Researcher: The target is an ArsR family transcriptional regulator from Campylobacteraceae, possibly a single domain: MVLNLTNSLQIYKKLLGEKKVEIIEFLATSPDKYGFINLTIDEICKATNSSKPTVIDTLALLRKKGVMKRIKNGVYKLTL

The starting nanobody, numbered sequentially along its chain, is: QVQLQESGGGLVQAGGSLRLSCKASGIDIDEYKMTWYRQAPGKERELVALILNNGHSKTVDSVKGRFTISRDNVQNTVYLEMNNLKPEDTAVYYCNARNPFYEESYWGQGTQVTVSS

Predicted structure:
Amino acid sequence: MVLNLTNSLQIYKKLLGEKKVEIIEFLATSPDKYGFINLTIDEICKATNSSKPTVIDTLALLRKKGVMKRIKNGVYKLTL
Amino acid sequence: QVQLQESGGGLVQAGGSLRLSCKASGIDIDEYKMTWYRQAPGKERELVALILNNGHSKTVDSVKGRFTISRDNVQNTVYLEMNNLKPEDTAVYYCNARNPFYEESYWGQGTQVTVSS
């Protein structure tokens, strides 16, 4: 089955809010060639024009759901 | 010894263009996240653009559509192409390199960009 990515994105935006979806999309394209997301919270805030609480909440959600882990401050890895 | 050297700054009229360069030695930039920051007088240093070692890049909203970050791994150089410059873009521009396994990041000494109205 091929999903309609446009409809799925709209559904995610309604469920999570547009800003959290934007943050998640940015993080999803951020892994380097070794699989690490090398971004501080401040860099994520600035790159997505997002508040610090929103970024922290989004990172916490992803970690709680087991789809991302924090390696150290400013370094994350997707665990999909 | 790691060194980042910014160049290409100068005085330009509003609406003009500049291309900044950050040449690296002592590191291989294809192992690094490369970032441009700027600092205007009396303000904190702020992110302008970043380019990841996977080739993806991002600019902040205030410069979106006007600035483009790029890298040339062969020349070991990162660029910031700045178009449609505005007086509020006046700042010292800094290049930064960060690898997730290093304890410190590397900074250049900066290049001045001045945009006259």

Modeller: Every structure and effect here comes from a computed prediction of the interface, not from measurement.

Researcher: Give me a verdict on Y102L in CDR3: tighter, looser, or the same binding?

Modeller: About the same, as predicted. The binder's Tyr102 only grazes the target's Lys72, so there may be little to lose. The leucine variant has no reliable pose, and the starting design remains the template.

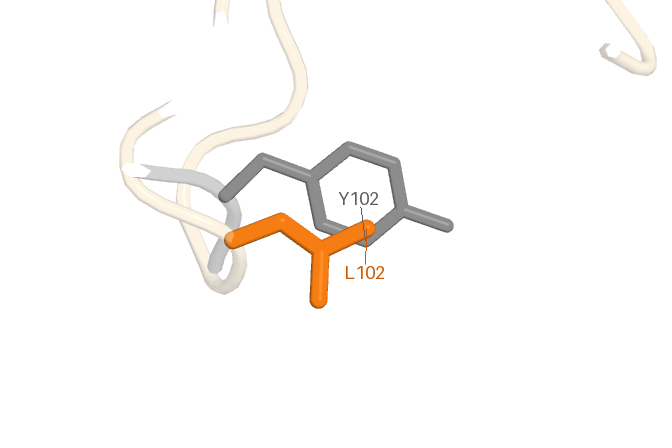
Y102L, with no target residue near enough to draw; close-ups show the old side chain in gray, the new in orange and target residues in blue. In every panel, a dashed line is a polar contact in that particular model; only those that persist from model to model count as bonds in the text.

Researcher: Tell me whether N54S, in CDR2, affects binding.

Modeller: It seems to: predicted binding weakens. The binder's Asn54 hydrogen-bonds to the backbone of the target's Thr29 and Pro31. Serine may be too short to do likewise, though this variant cannot be placed with confidence.

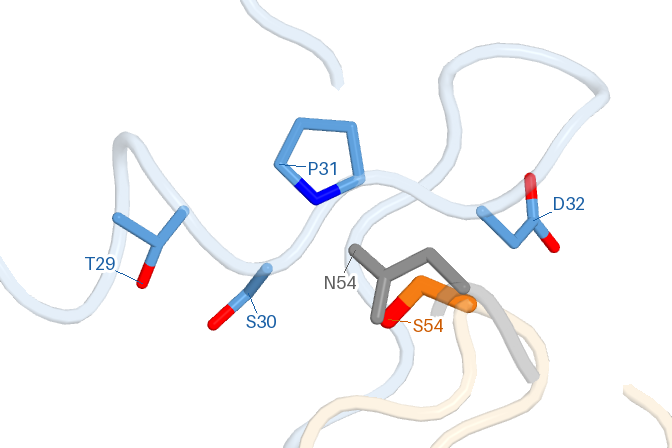
N54S beside the target's Thr29, Ser30, Pro31 and Asp32.

Researcher: How does K33D in CDR1 look?

Modeller: Poor; modelled binding deteriorates. The binder's Lys33 forms a salt bridge with the target's Glu43, lies against Asn38 and hydrogen-bonds to its backbone. The new pose is uncertain, but aspartate would replace an attraction to Glu43 with a repulsion.

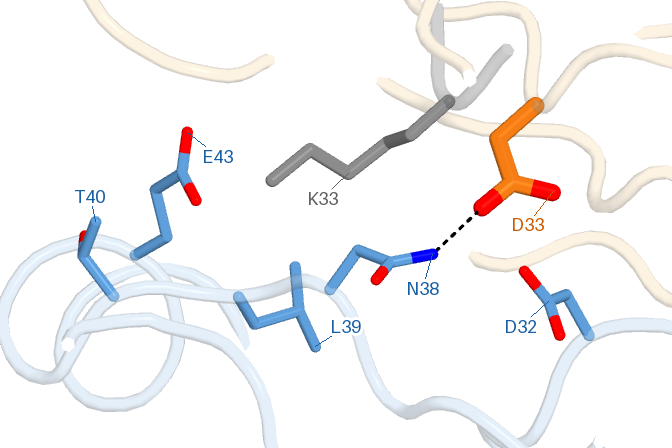
K33D with the target's Asn38, Leu39, Thr40 and Glu43.

Researcher: Is R98F, in CDR3, tighter, looser or the same?

Modeller: Looser, by prediction. The binder's Arg98 hydrogen-bonds to the target's Asn38 and to the backbone of Asn73 and Gly74. A phenyl ring has no donors to offer these polar groups, a plausible cause, although no dependable pose emerges.

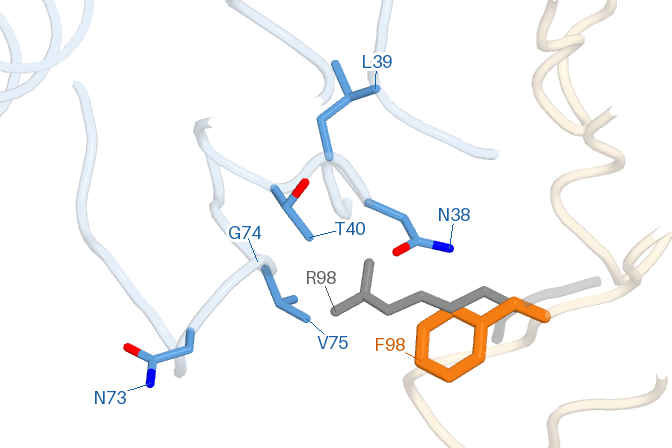
R98F near the target's Asn38, Asn73 and Gly74.

Researcher: Does E103D, also in CDR3, affect binding?

Modeller: It doesn't appear to in the prediction. The binder's Glu103 has no consistent partner, while the shorter aspartate forms a salt bridge with the target's Lys72. An exposed ion pair may gain little over contact with water. The template is unchanged.

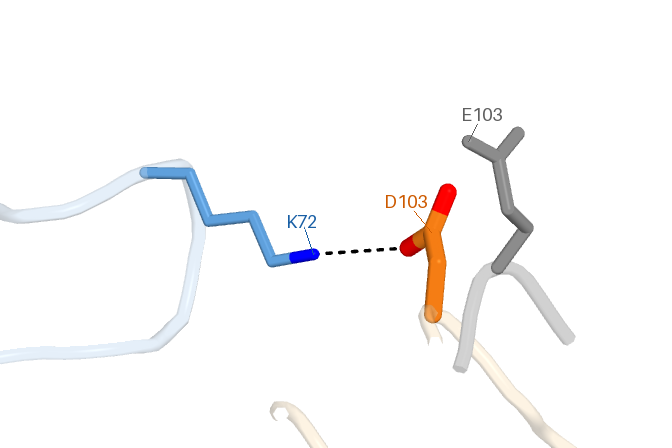
E103D and the target's Lys72.

Researcher: How does N99D look in the same loop?

Modeller: Unfavorable; predicted binding declines. The binder's Asn99 just brushes the target's Asn38, and the variant's pose is unresolved. The added charge may be unwelcome, but the contacts don't explain the loss.

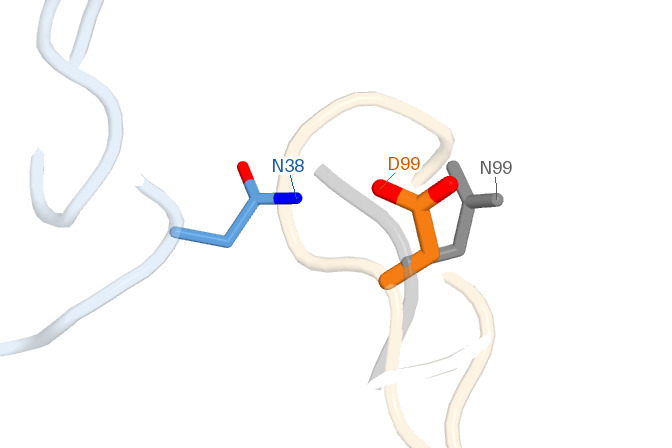
N99D next to the target's Asn38.

Researcher: What is the verdict on K58R in CDR2 together with P100Q in CDR3?

Modeller: Tighter, as modelled, and this becomes the template. Like lysine, the binder's Arg58 rests against the target's Phe26 and Ala47, but it adds a salt bridge to Glu22 and a hydrogen bond to the Ala47 backbone. Gln100 keeps proline's contact with the target's Val75 and backbone bond to Lys72, touches Phe36, and now hydrogen-bonds to Asn38.

Elsewhere, the binder's Arg98 trades a bond to the target's Asn38 for a salt bridge with Glu43, while its Lys33 stops leaning on Asn38 and its Phe101 leaves Phe36. Neither mutation can take sole credit.

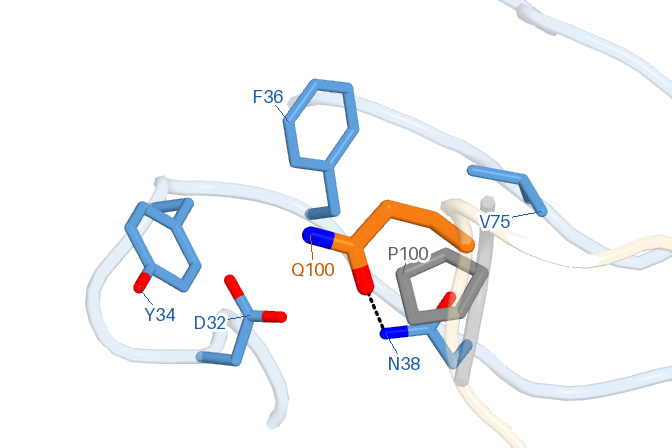
P100Q with the target's Tyr34, Phe36, Asn38 and Val75.

Researcher: Tell me whether T59N in CDR2 affects binding.

Modeller: Apparently not; predicted binding holds level. The binder's Thr59 skims the target's Ala47, and asparagine finds no lasting contact, so this position probably contributes little. It stays threonine.

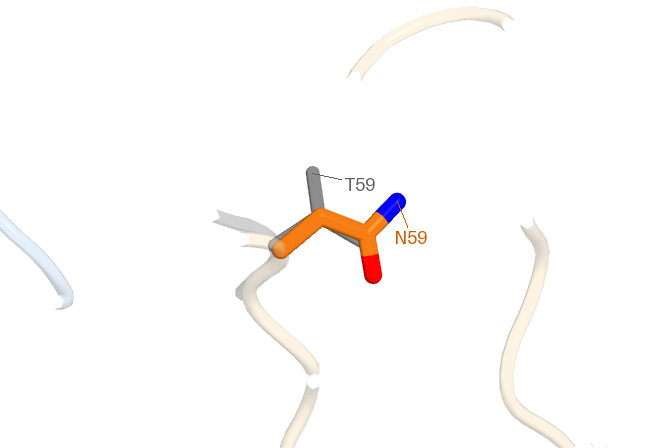
T59N, with no target residue close enough to be drawn.

Researcher: How does F101L in CDR3 look?

Modeller: Promising: computed binding improves, and the mutation joins the template. The binder's Phe101 only grazes the target's Tyr34, whereas leucine nestles against Phe36 and Val75 and bonds to Lys72 through its own backbone. It takes these contacts over from the binder's Gln100, which now lies against the target's Asn38 and bonds to the Gly74 backbone. The smaller, branched side chain seems to fit this hydrophobic patch better.

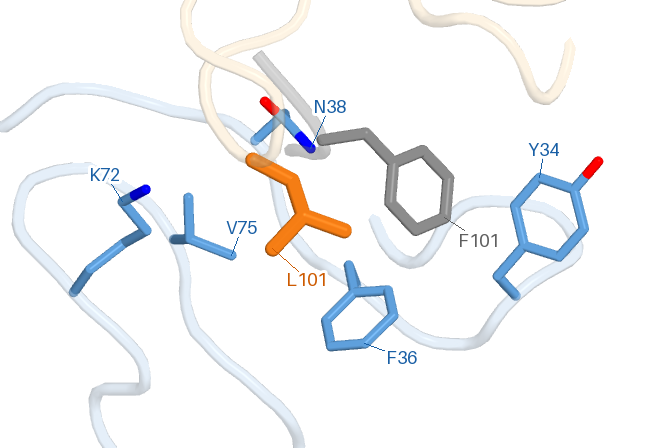
F101L among the target's Tyr34, Phe36, Lys72 and Val75.

Researcher: Your verdict on K33T in CDR1?

Modeller: Looser, the prediction says. Threonine keeps the hydrogen bond to the target's Asn38 backbone but loses lysine's packing and salt bridge with Glu43. The binder's Gln100 also sheds contacts, and new packing by its Glu31, Leu47 and Leu52 doesn't compensate. Together with K33D, this suggests the position needs a long, positive side chain.

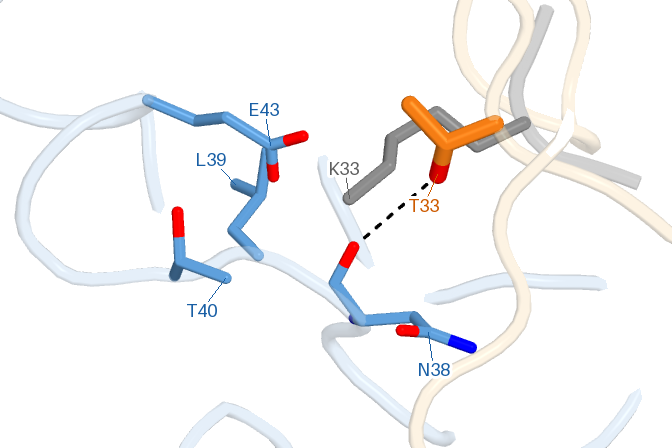
K33T facing the target's Asn38 and Glu43.

Researcher: Do L52Y and R58P, both in CDR2, affect binding?

Modeller: They seem to: predicted binding weakens greatly, with no trustworthy pose. In the template, the binder's Leu52 sits against the target's Ser30, and its Arg58 engages Glu22, Phe26 and Ala47. Tyrosine may crowd the first site, while proline cannot supply arginine's polar bonds and may distort the backbone. Either or both could be responsible.

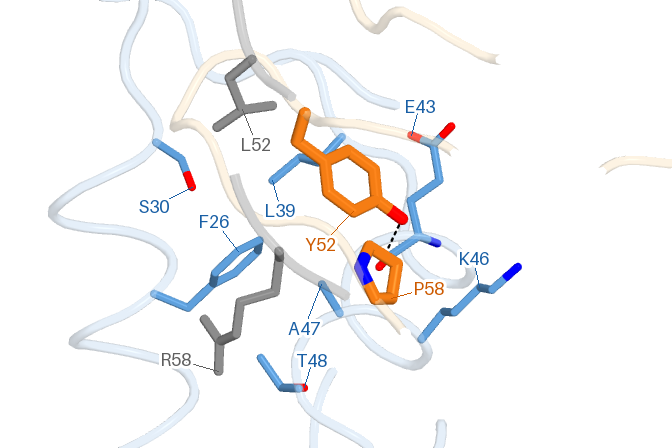
L52Y and R58P with the target's Phe26, Ser30, Leu39 and Ala47.

Researcher: How does N54K in CDR2 look?

Modeller: Poor; binding is expected to deteriorate. Lysine lies against the target's Asp32 but gives up asparagine's bonds to the Thr29 and Pro31 backbone. The binder's His56 loses its own bond to Thr29, and its Lys33 and Gln100 lose packing, though its Glu31 gains some. A nearby acid seems no substitute for those backbone bonds.

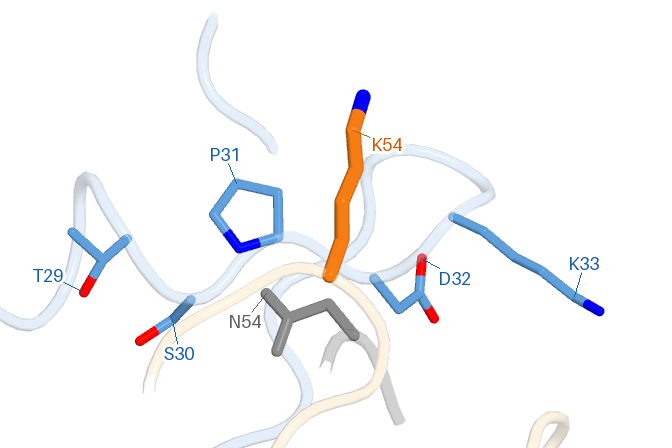
N54K near the target's Thr29, Pro31 and Asp32.

Researcher: Tighter, looser or the same for Q100I in CDR3?

Modeller: About the same, as computed. Isoleucine keeps the main-chain bond to the target's Asn38 and swaps glutamine's bond to Gly74 for wider packing against Leu39, Gly74 and Val75. The binder's Arg98 loses its salt bridge to the target's Glu43, and its Leu101 the bond to Lys72. Gains and losses may cancel, and glutamine stays.

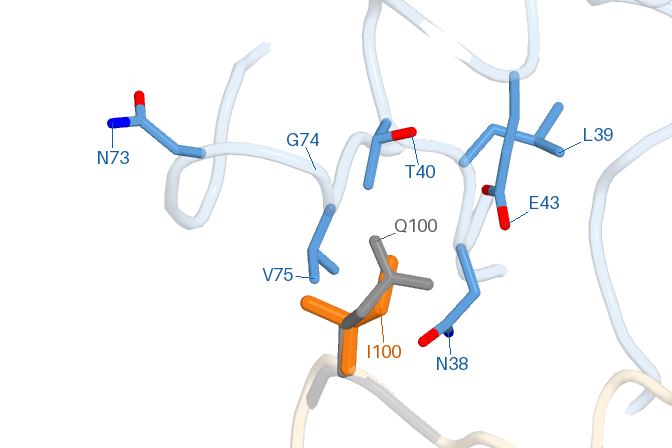
Q100I amid the target's Asn38, Leu39, Gly74 and Val75.

Researcher: Tell me whether N54I in CDR2 affects binding.

Modeller: It seems to: modelled binding falls sharply. Isoleucine's side chain cannot hydrogen-bond to the target's Thr29 and Pro31, and it finds no stable contact instead. The binder's Gln100 also loosens its hold on the target's Asn38 and Gly74. Asparagine's amide again looks hard to replace.

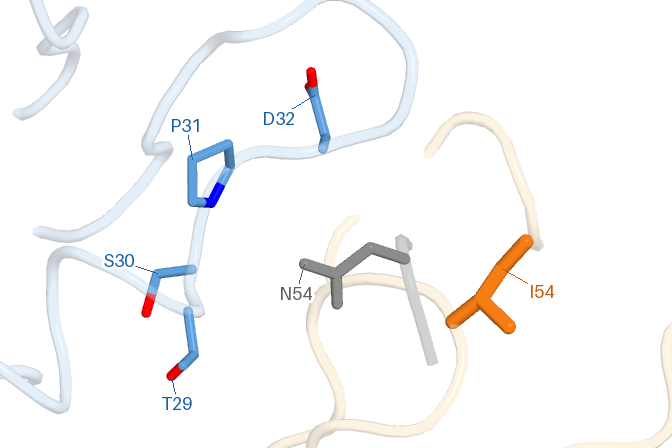
N54I alongside the target's Thr29, Ser30, Pro31 and Asp32.

Researcher: How does L52W look, in the same loop?

Modeller: Very poor; predicted binding deteriorates badly, and the complex cannot be confidently modelled. Where the binder's Leu52 meets the target's Ser30, there is probably no room for a large ring. That would also fit the earlier variant carrying tyrosine here.

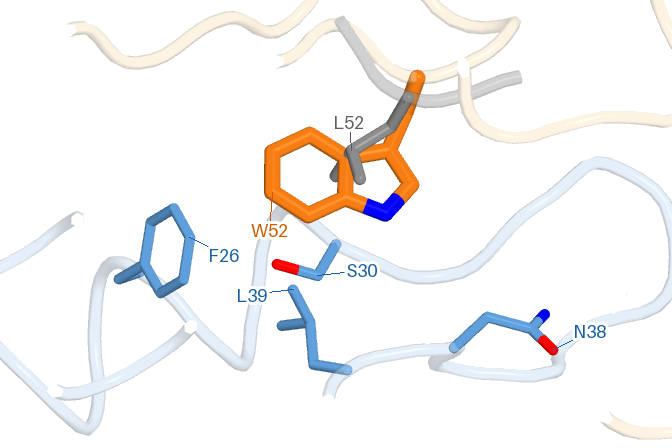
L52W with the target's Phe26, Ser30, Asn38 and Leu39.

Researcher: Give me a verdict on its neighbor, N53A.

Modeller: Tighter, by prediction, so it enters the template. The binder's Asn53 rests on the target's Asp32, which alanine hardly reaches. Meanwhile the binder's Leu50 gains contact with the target's Glu43 and its Leu52 with Leu39, though its Glu31 loses a hydrogen bond to Tyr34. Trimming the side chain may let CDR2 settle more closely.

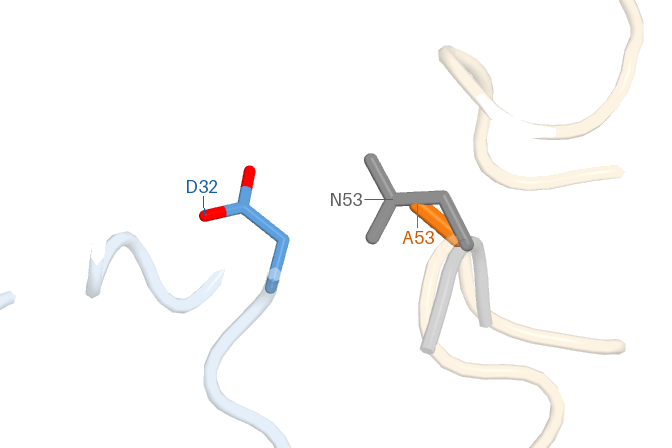
N53A opposite the target's Asp32.

Researcher: Do R98Y and L101F together, in CDR3, affect binding?

Modeller: They seem to: computed binding drops steeply. The binder's Arg98 by now only brushes the target's Glu43, and tyrosine lies against Asn38 instead. Phe101 moves to the target's Tyr34, abandoning leucine's contacts with Phe36, Val75 and Lys72, and the binder's Gln100 loses its backbone bond to Asn38. The blame can't be divided, but aromatic rings have fared worse at each position separately.

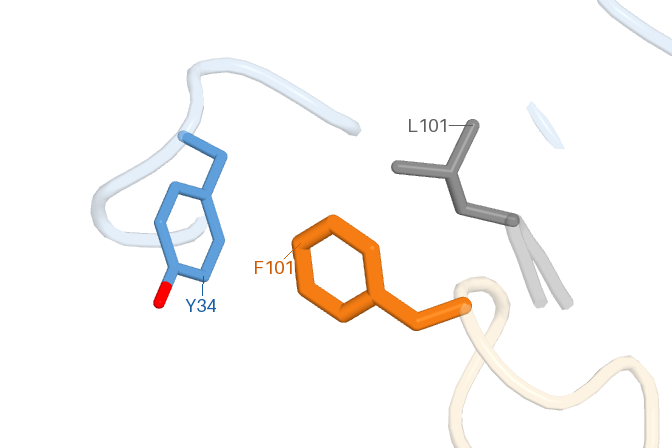
L101F and the target's Tyr34, with the old binder laid onto the new pose.

Researcher: How does R58K in CDR2 look?

Modeller: Unfavorable; predicted binding slips. Lysine still rests against the target's Phe26 and Ala47 but lacks arginine's hydrogen bond to the Ala47 backbone. The Glu22 salt bridge is already absent from this template, so the advantage probably lies in the guanidinium group's reach and hydrogen bonding. This isolates a benefit of the binder's Arg58, which stays.

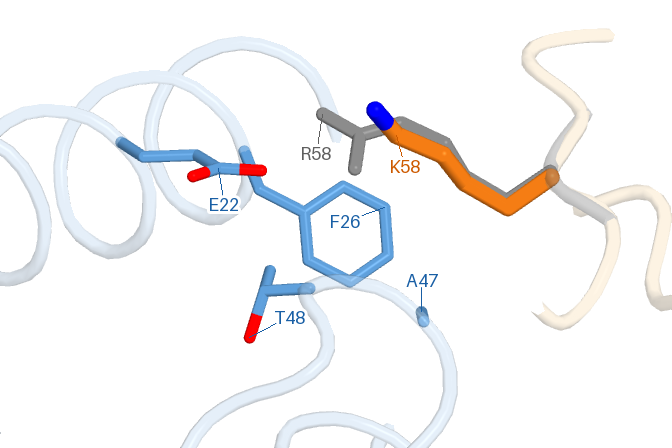
R58K with the target's Glu22, Phe26, Ala47 and Thr48.

Researcher: And N54K on the current template: tighter, looser or the same?

Modeller: Much looser, as modelled. Lysine again exchanges the bonds to the target's Thr29 and Pro31 backbone for contact with Asp32. A new backbone bond from the binder's Leu101 to the target's Asn38 doesn't make up for it. The contacts leave unclear why the penalty is larger this time.

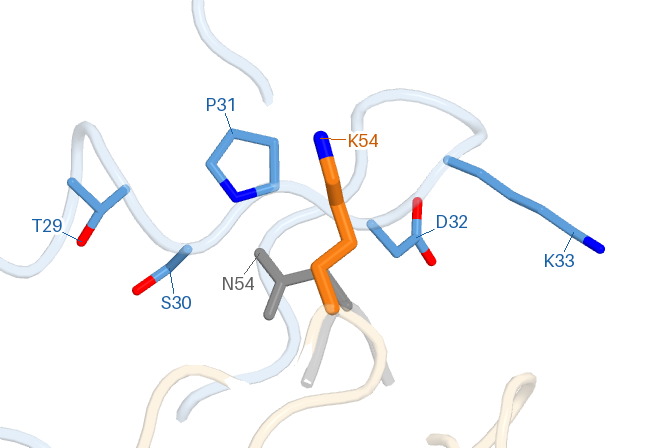
N54K on the Ala53 template, beside the target's Thr29, Pro31 and Asp32.

Researcher: Which design is best overall?

Modeller: The template carrying N53A, K58R, P100Q and F101L. It is predicted to bind far better than the start, with moderate confidence in its interface: QVQLQESGGGLVQAGGSLRLSCKASGIDIDEYKMTWYRQAPGKERELVALILANGHSRTVDSVKGRFTISRDNVQNTVYLEMNNLKPEDTAVYYCNARNQLYEESYWGQGTQVTVSS

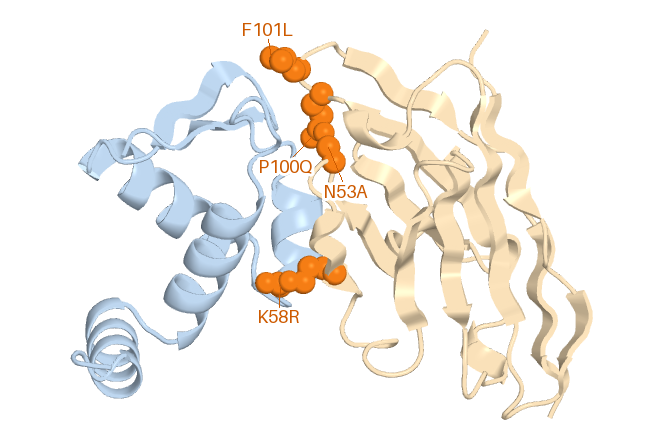
The final complex, with the target pale blue, the binder pale orange and the side chains that differ from the start as orange spheres.

Researcher: What does this target want from a binder?

Modeller: The predictions favor precisely placed polar side chains: the binder's Asn54 bonding to the target's Thr29 and Pro31 backbone, its Lys33 pairing with Glu43, and its Arg58 lying across Phe26 and bonding to Ala47. They also favor modest hydrophobic groups: leucine at binder position 101 against the target's Phe36 and Val75, leucine at 52 against Ser30 and Leu39, and a small alanine at 53.

Binder position 100 accepts glutamine or isoleucine, both bonding to the target's Asn38 through their backbone, and the substitutions at 59, 102 and 103 matter little. The predictions argue against aromatic rings at 52, 98 and 101, aspartate at 33 or 99, and giving up Lys33, Asn54 or Arg58.